How does an antibody grip a site where greasy side chains sit beside a loop with little to hold? On this TfoX/Sxy family protein, exposed methionine and aromatic residues adjoin a turn of proline, glycine and serine, with lysines nearby. A binder has to cover the nonpolar surface while accommodating backbone polar groups and positive charges.

The target sequence is: MGTRAETMDFLTDQLTALPNIRTRKMFGEYCLYCDDKPVAFVCDDELFVKPTEAGREYIGDPVEAPAYPGSKMYYLVSGDRWEDREWITGLIDVTATALPPAKPKPKPKPKPKTPAKPKPKPT

The starting antibody Fv is: VH: QVQLQQSGPRLVRPSQTLSLTCAISGDSISNDSAIWSWIRQSPSRGLEWLGRTMQFGGGENDYAVSVKSRITVNPDTSRNQFTLQLNSVTPEDTALYYCARSEIKGGAFDIWGQGTLVTVSS VL: QSALTQPASVSGSPGQSITISCTGTSSDIGRLDYVSWYQQHPDKAPKVLLYEVSKRYSGVSSRFSGSKSGNTASLTISGLQAEDQADYHCSSWSTSNEWVFGGGTKLTVL

Every structure and outcome here is a computed prediction, with no binding measured. H: and L: mark the heavy and light chains, unprefixed residues belong to the target, and numbering runs sequentially along each chain.

What happens when L:Y34M and L:W93L replace two aromatic residues in the starting design?

The pair is predicted to weaken binding greatly. L:Tyr34 originally rests against Pro66 and Pro69, while L:Trp93 covers Gly70 and Ser71 and hydrogen-bonds to the Ser71 backbone. The variant cannot be placed reliably on the target. The rings probably cradle this loop better than aliphatic side chains do, though their separate contributions are unknown.

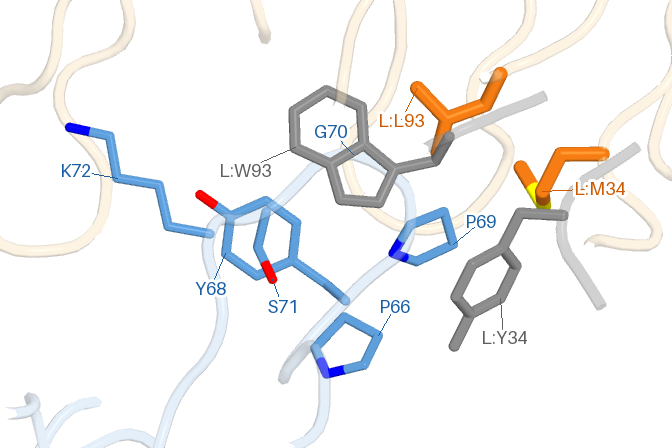
L:W93L and L:Y34M near Pro66, Pro69, Gly70 and Ser71, with old side chains gray, new ones orange and target residues blue. In every panel, a dashed line is a polar contact in that particular model; the text follows the consensus of the predictions, so the two can differ.

Does H:K105F, which puts a ring in CDR-H3, help or hurt?

It is expected to hurt. H:Lys105 lies against Phe27, whereas phenylalanine also reaches Met26, Glu29, Cys43 and Tyr68, and H:Ser33 settles against Phe27. These added contacts do not explain the decline, although losing a positive charge near Glu29 might contribute.

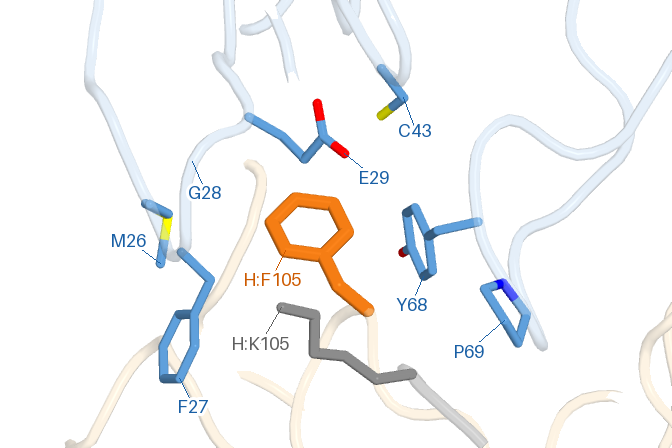
H:K105F with Met26, Phe27, Glu29, Cys43 and Tyr68.

What does reversing a CDR-H2 charge with H:R52D do?

This variant ranks far lower than the start. H:Arg52 donates a hydrogen bond to the Gly70 backbone, and with aspartate no dependable bound arrangement emerges. Aspartate is shorter and its charged side chain cannot donate that bond, which plausibly costs the antibody an anchor on the loop.

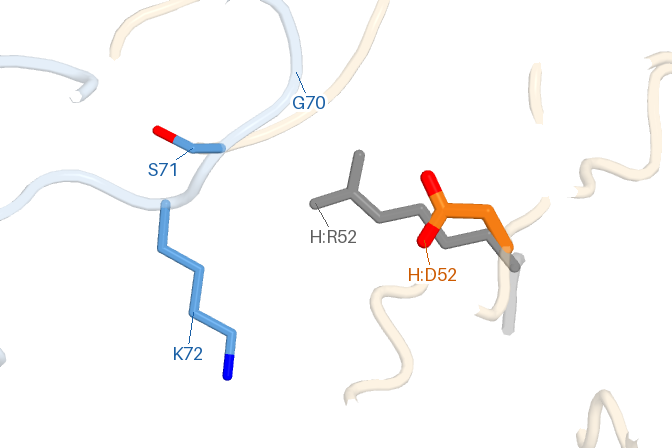
H:R52D beside Gly70, Ser71 and Lys72.

How does adding a side chain through H:G58M fare?

The ranking hardly moves, so the mutation is not kept. Glycine only grazes Tyr33, Pro38 and Lys103, while methionine lies against Pro38, Ala40, Phe41, Lys50 and Tyr74. The antibody also shifts on the target, and H:Glu60 meets Lys72. That rearrangement may offset the benefit of covering more nonpolar surface.

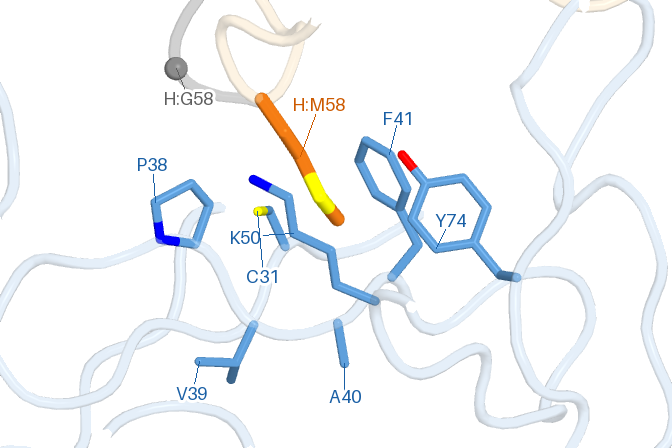
H:G58M among Pro38, Ala40, Phe41, Lys50 and Tyr74.

What if two small polar residues become hydrophobic, through H:S33F and L:N97L?

Predicted binding weakens sharply. Beforehand, H:Ser33 skims Phe27, and L:Asn97 rests on Lys72 while hydrogen-bonding to the Met73 backbone. Afterwards, the complex is too uncertain to assign contacts. Leucine's side chain cannot make that bond, and phenylalanine may crowd Phe27, so either mutation or both could be responsible.

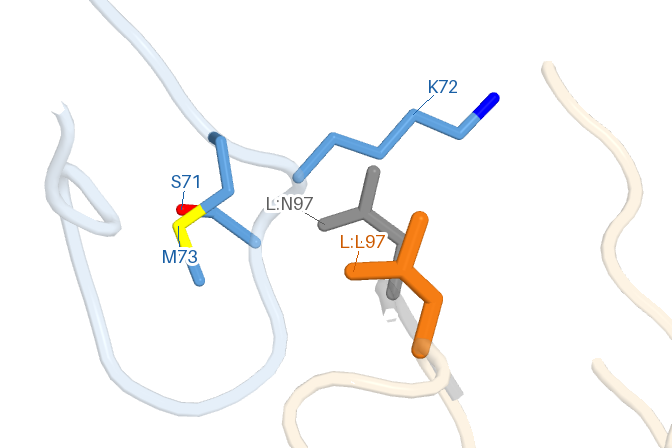
L:N97L next to Ser71, Lys72 and Met73.

Does removing a CDR-H3 charge with H:R101I matter?

Binding is expected to stay about the same. Neither arginine nor isoleucine maintains contact with the target, which fits the lack of effect, and arginine stays.

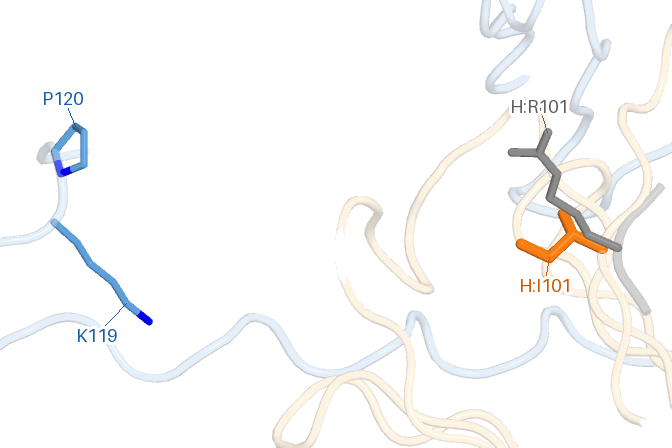
H:R101I with Lys119 and Pro120.

What comes of combining H:S33T with H:F56W?

The variant ranks about level with the start and is set aside. Threonine sits more fully against Phe27 than serine does. H:Phe56 contacts Met26, Phe27, Phe41 and Tyr68, and tryptophan trades Phe27 for Cys31 while keeping the others. This patch seems to accept either ring, at least alongside the threonine.

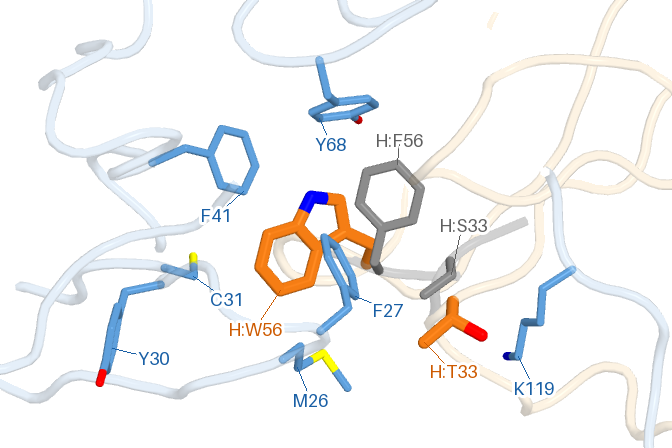
H:F56W and H:S33T with Met26, Phe27, Cys31, Phe41 and Tyr68.

How does L:S58Y in CDR-L2 compare?

It is predicted to leave binding essentially unchanged and is not retained. Neither serine nor tyrosine engages the target consistently. Elsewhere, H:Asp62 comes to rest against its salt-bridge partner Lys72, without evident benefit.

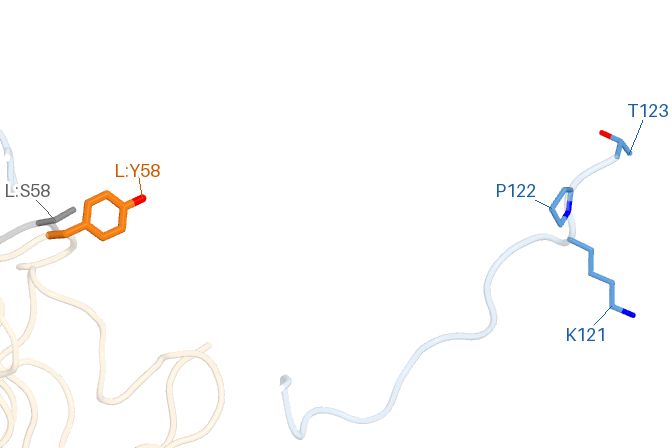
L:S58Y with Lys121, Pro122 and Thr123.

What about removing a hydroxyl with H:S33A?

The rank is much the same, and the start remains the running best. Alanine, like threonine, makes fuller contact with Phe27 than serine does, so closer contact from a small residue here appears to add little.

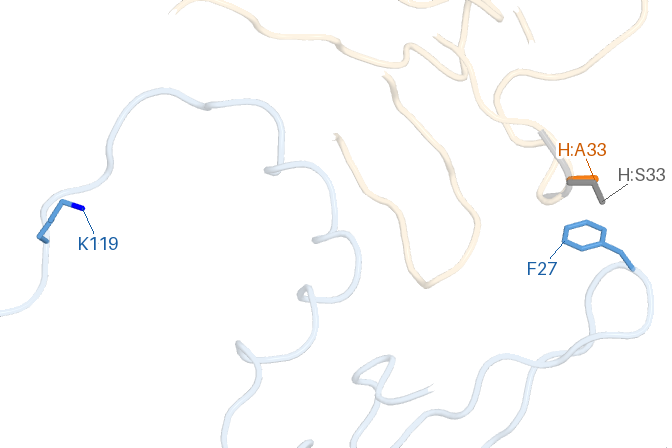
H:S33A with Phe27 and Lys119.

What is the effect of H:M54Y in CDR-H2?

It is predicted to strengthen binding, and this variant becomes the running best. Methionine brushes Tyr68, while tyrosine lightly touches both Tyr68 and Lys72, and H:Asp62 now lies against Lys72. The stiffer ring may help organize the region around that lysine. However, the same H:Asp62 contact appears with L:S58Y to no advantage, so it is unlikely to be the whole reason.

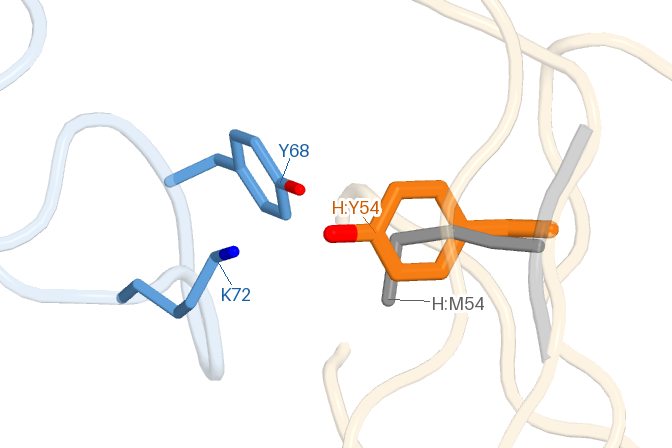
H:M54Y beside Tyr68 and Lys72.

With that tyrosine in place, what does H:G106S do?

The variant ranks higher and takes over as the running best, carrying both mutations. Glycine and serine each make only glancing contact with Pro69, so the contacts leave the gain unexplained. Serine allows fewer backbone conformations and might steady CDR-H3.

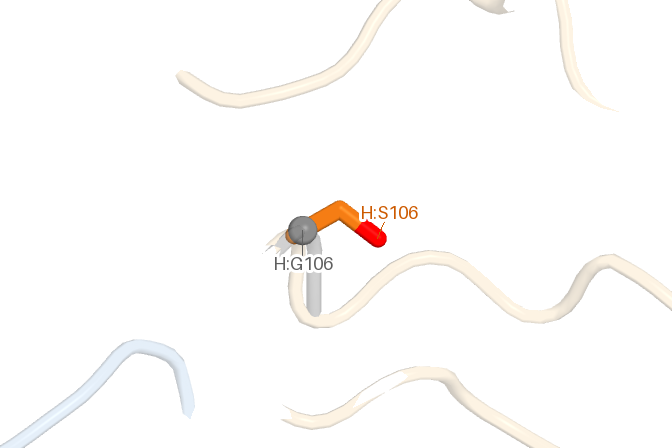
H:G106S, with no target residue close enough to be drawn.

How does an acidic side chain fare, introduced by H:Y54E?

It is expected to hurt badly, so tyrosine stays. Glutamate keeps the faint contact with Tyr68 but loses the one with Lys72, despite their opposite charges. Since methionine is tolerated and tyrosine preferred, the position may penalize a carboxylate that is partly shielded from water without forming a salt bridge.

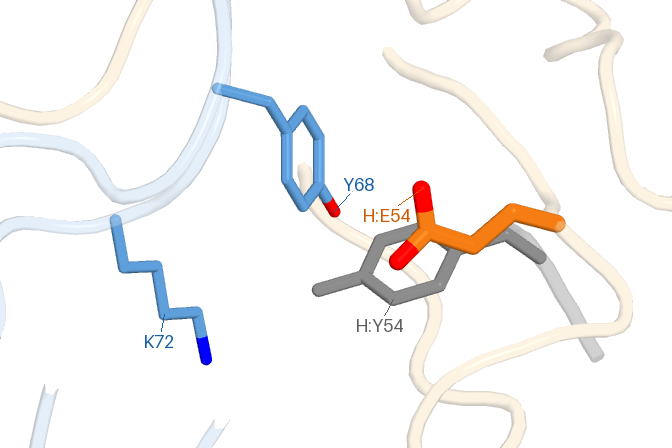
H:Y54E beside Tyr68 and Lys72.

Does H:S30H in CDR-H1 make a difference?

Little change in binding is predicted, and the running best keeps its serine. Neither residue forms a lasting contact with the target.

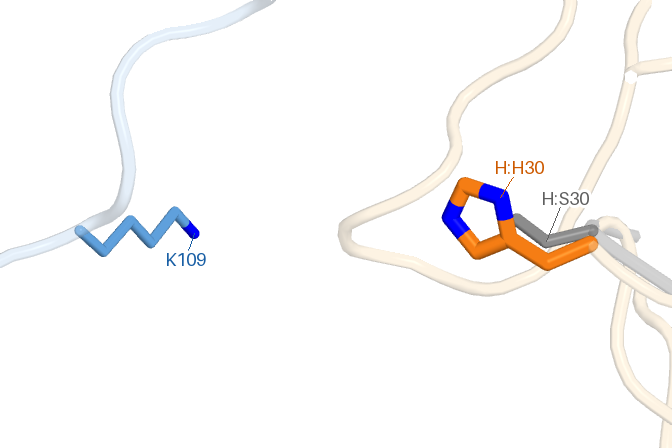
H:S30H with Lys109.

What happens when H:I104V shrinks one hydrophobic side chain and L:L32F enlarges another?

Together they are expected to help, and both join the running best. Valine preserves isoleucine's contacts with Phe27 and Tyr68. L:Phe32 keeps leucine's contact with Pro66 and extends to Met73, which L:Thr95 no longer rests against. A ring spanning proline and methionine is a plausible source of the gain, but neither mutation is tested alone.

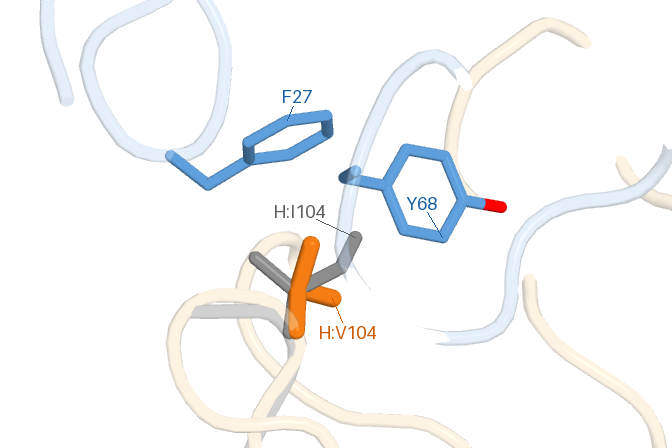
H:I104V beside Phe27 and Tyr68.

Which design ranks highest overall?

The variant carrying H:M54Y, H:I104V, H:G106S and L:L32F does, and it ranks far above the start, with a confidently modelled interface.

Its sequence is: VH: QVQLQQSGPRLVRPSQTLSLTCAISGDSISNDSAIWSWIRQSPSRGLEWLGRTYQFGGGENDYAVSVKSRITVNPDTSRNQFTLQLNSVTPEDTALYYCARSEVKSGAFDIWGQGTLVTVSS VL: QSALTQPASVSGSPGQSITISCTGTSSDIGRFDYVSWYQQHPDKAPKVLLYEVSKRYSGVSSRFSGSKSGNTASLTISGLQAEDQADYHCSSWSTSNEWVFGGGTKLTVL

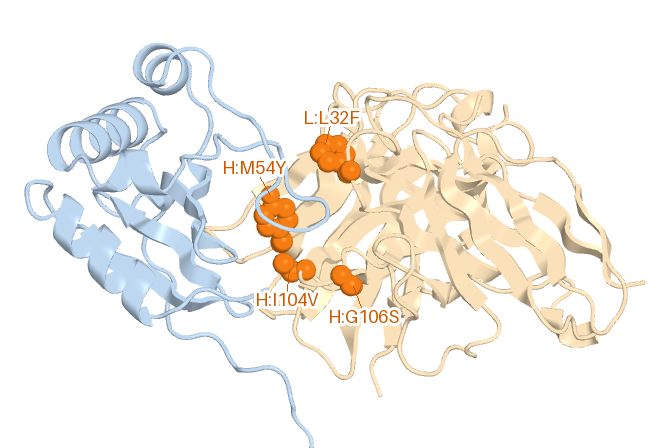
The whole final complex, with the target pale blue, the binder pale orange and side chains that differ from the start as orange spheres.

What does this target want from a binder?

The predictions favor aromatic cover and backbone hydrogen bonds along the loop from Pro66 to Met73. L:Phe32, L:Tyr34, L:Trp93 and L:Trp99 supply the rings, while H:Arg52, L:Trp93 and L:Asn97 bond to the backbone of Gly70, Ser71 and Met73, respectively. The patch around Phe27 and Tyr68 suits an aromatic residue at H:56 and a branched aliphatic one at H:104. In the final model, acidic residues meet the surrounding charges: H:Asp32 pairs with Arg24, H:Glu60 with Lys50 and Lys72, and H:Asp62 with Lys72.

The predictions also favor tyrosine at H:54 and serine at H:106, light as their contacts are, and they tolerate small residues at H:33. They argue against acids at H:52 or H:54, phenylalanine at H:105, removing the L:34 and L:93 rings together, and pairing H:S33F with L:N97L. Extra contact alone is a poor guide to predicted binding at this site.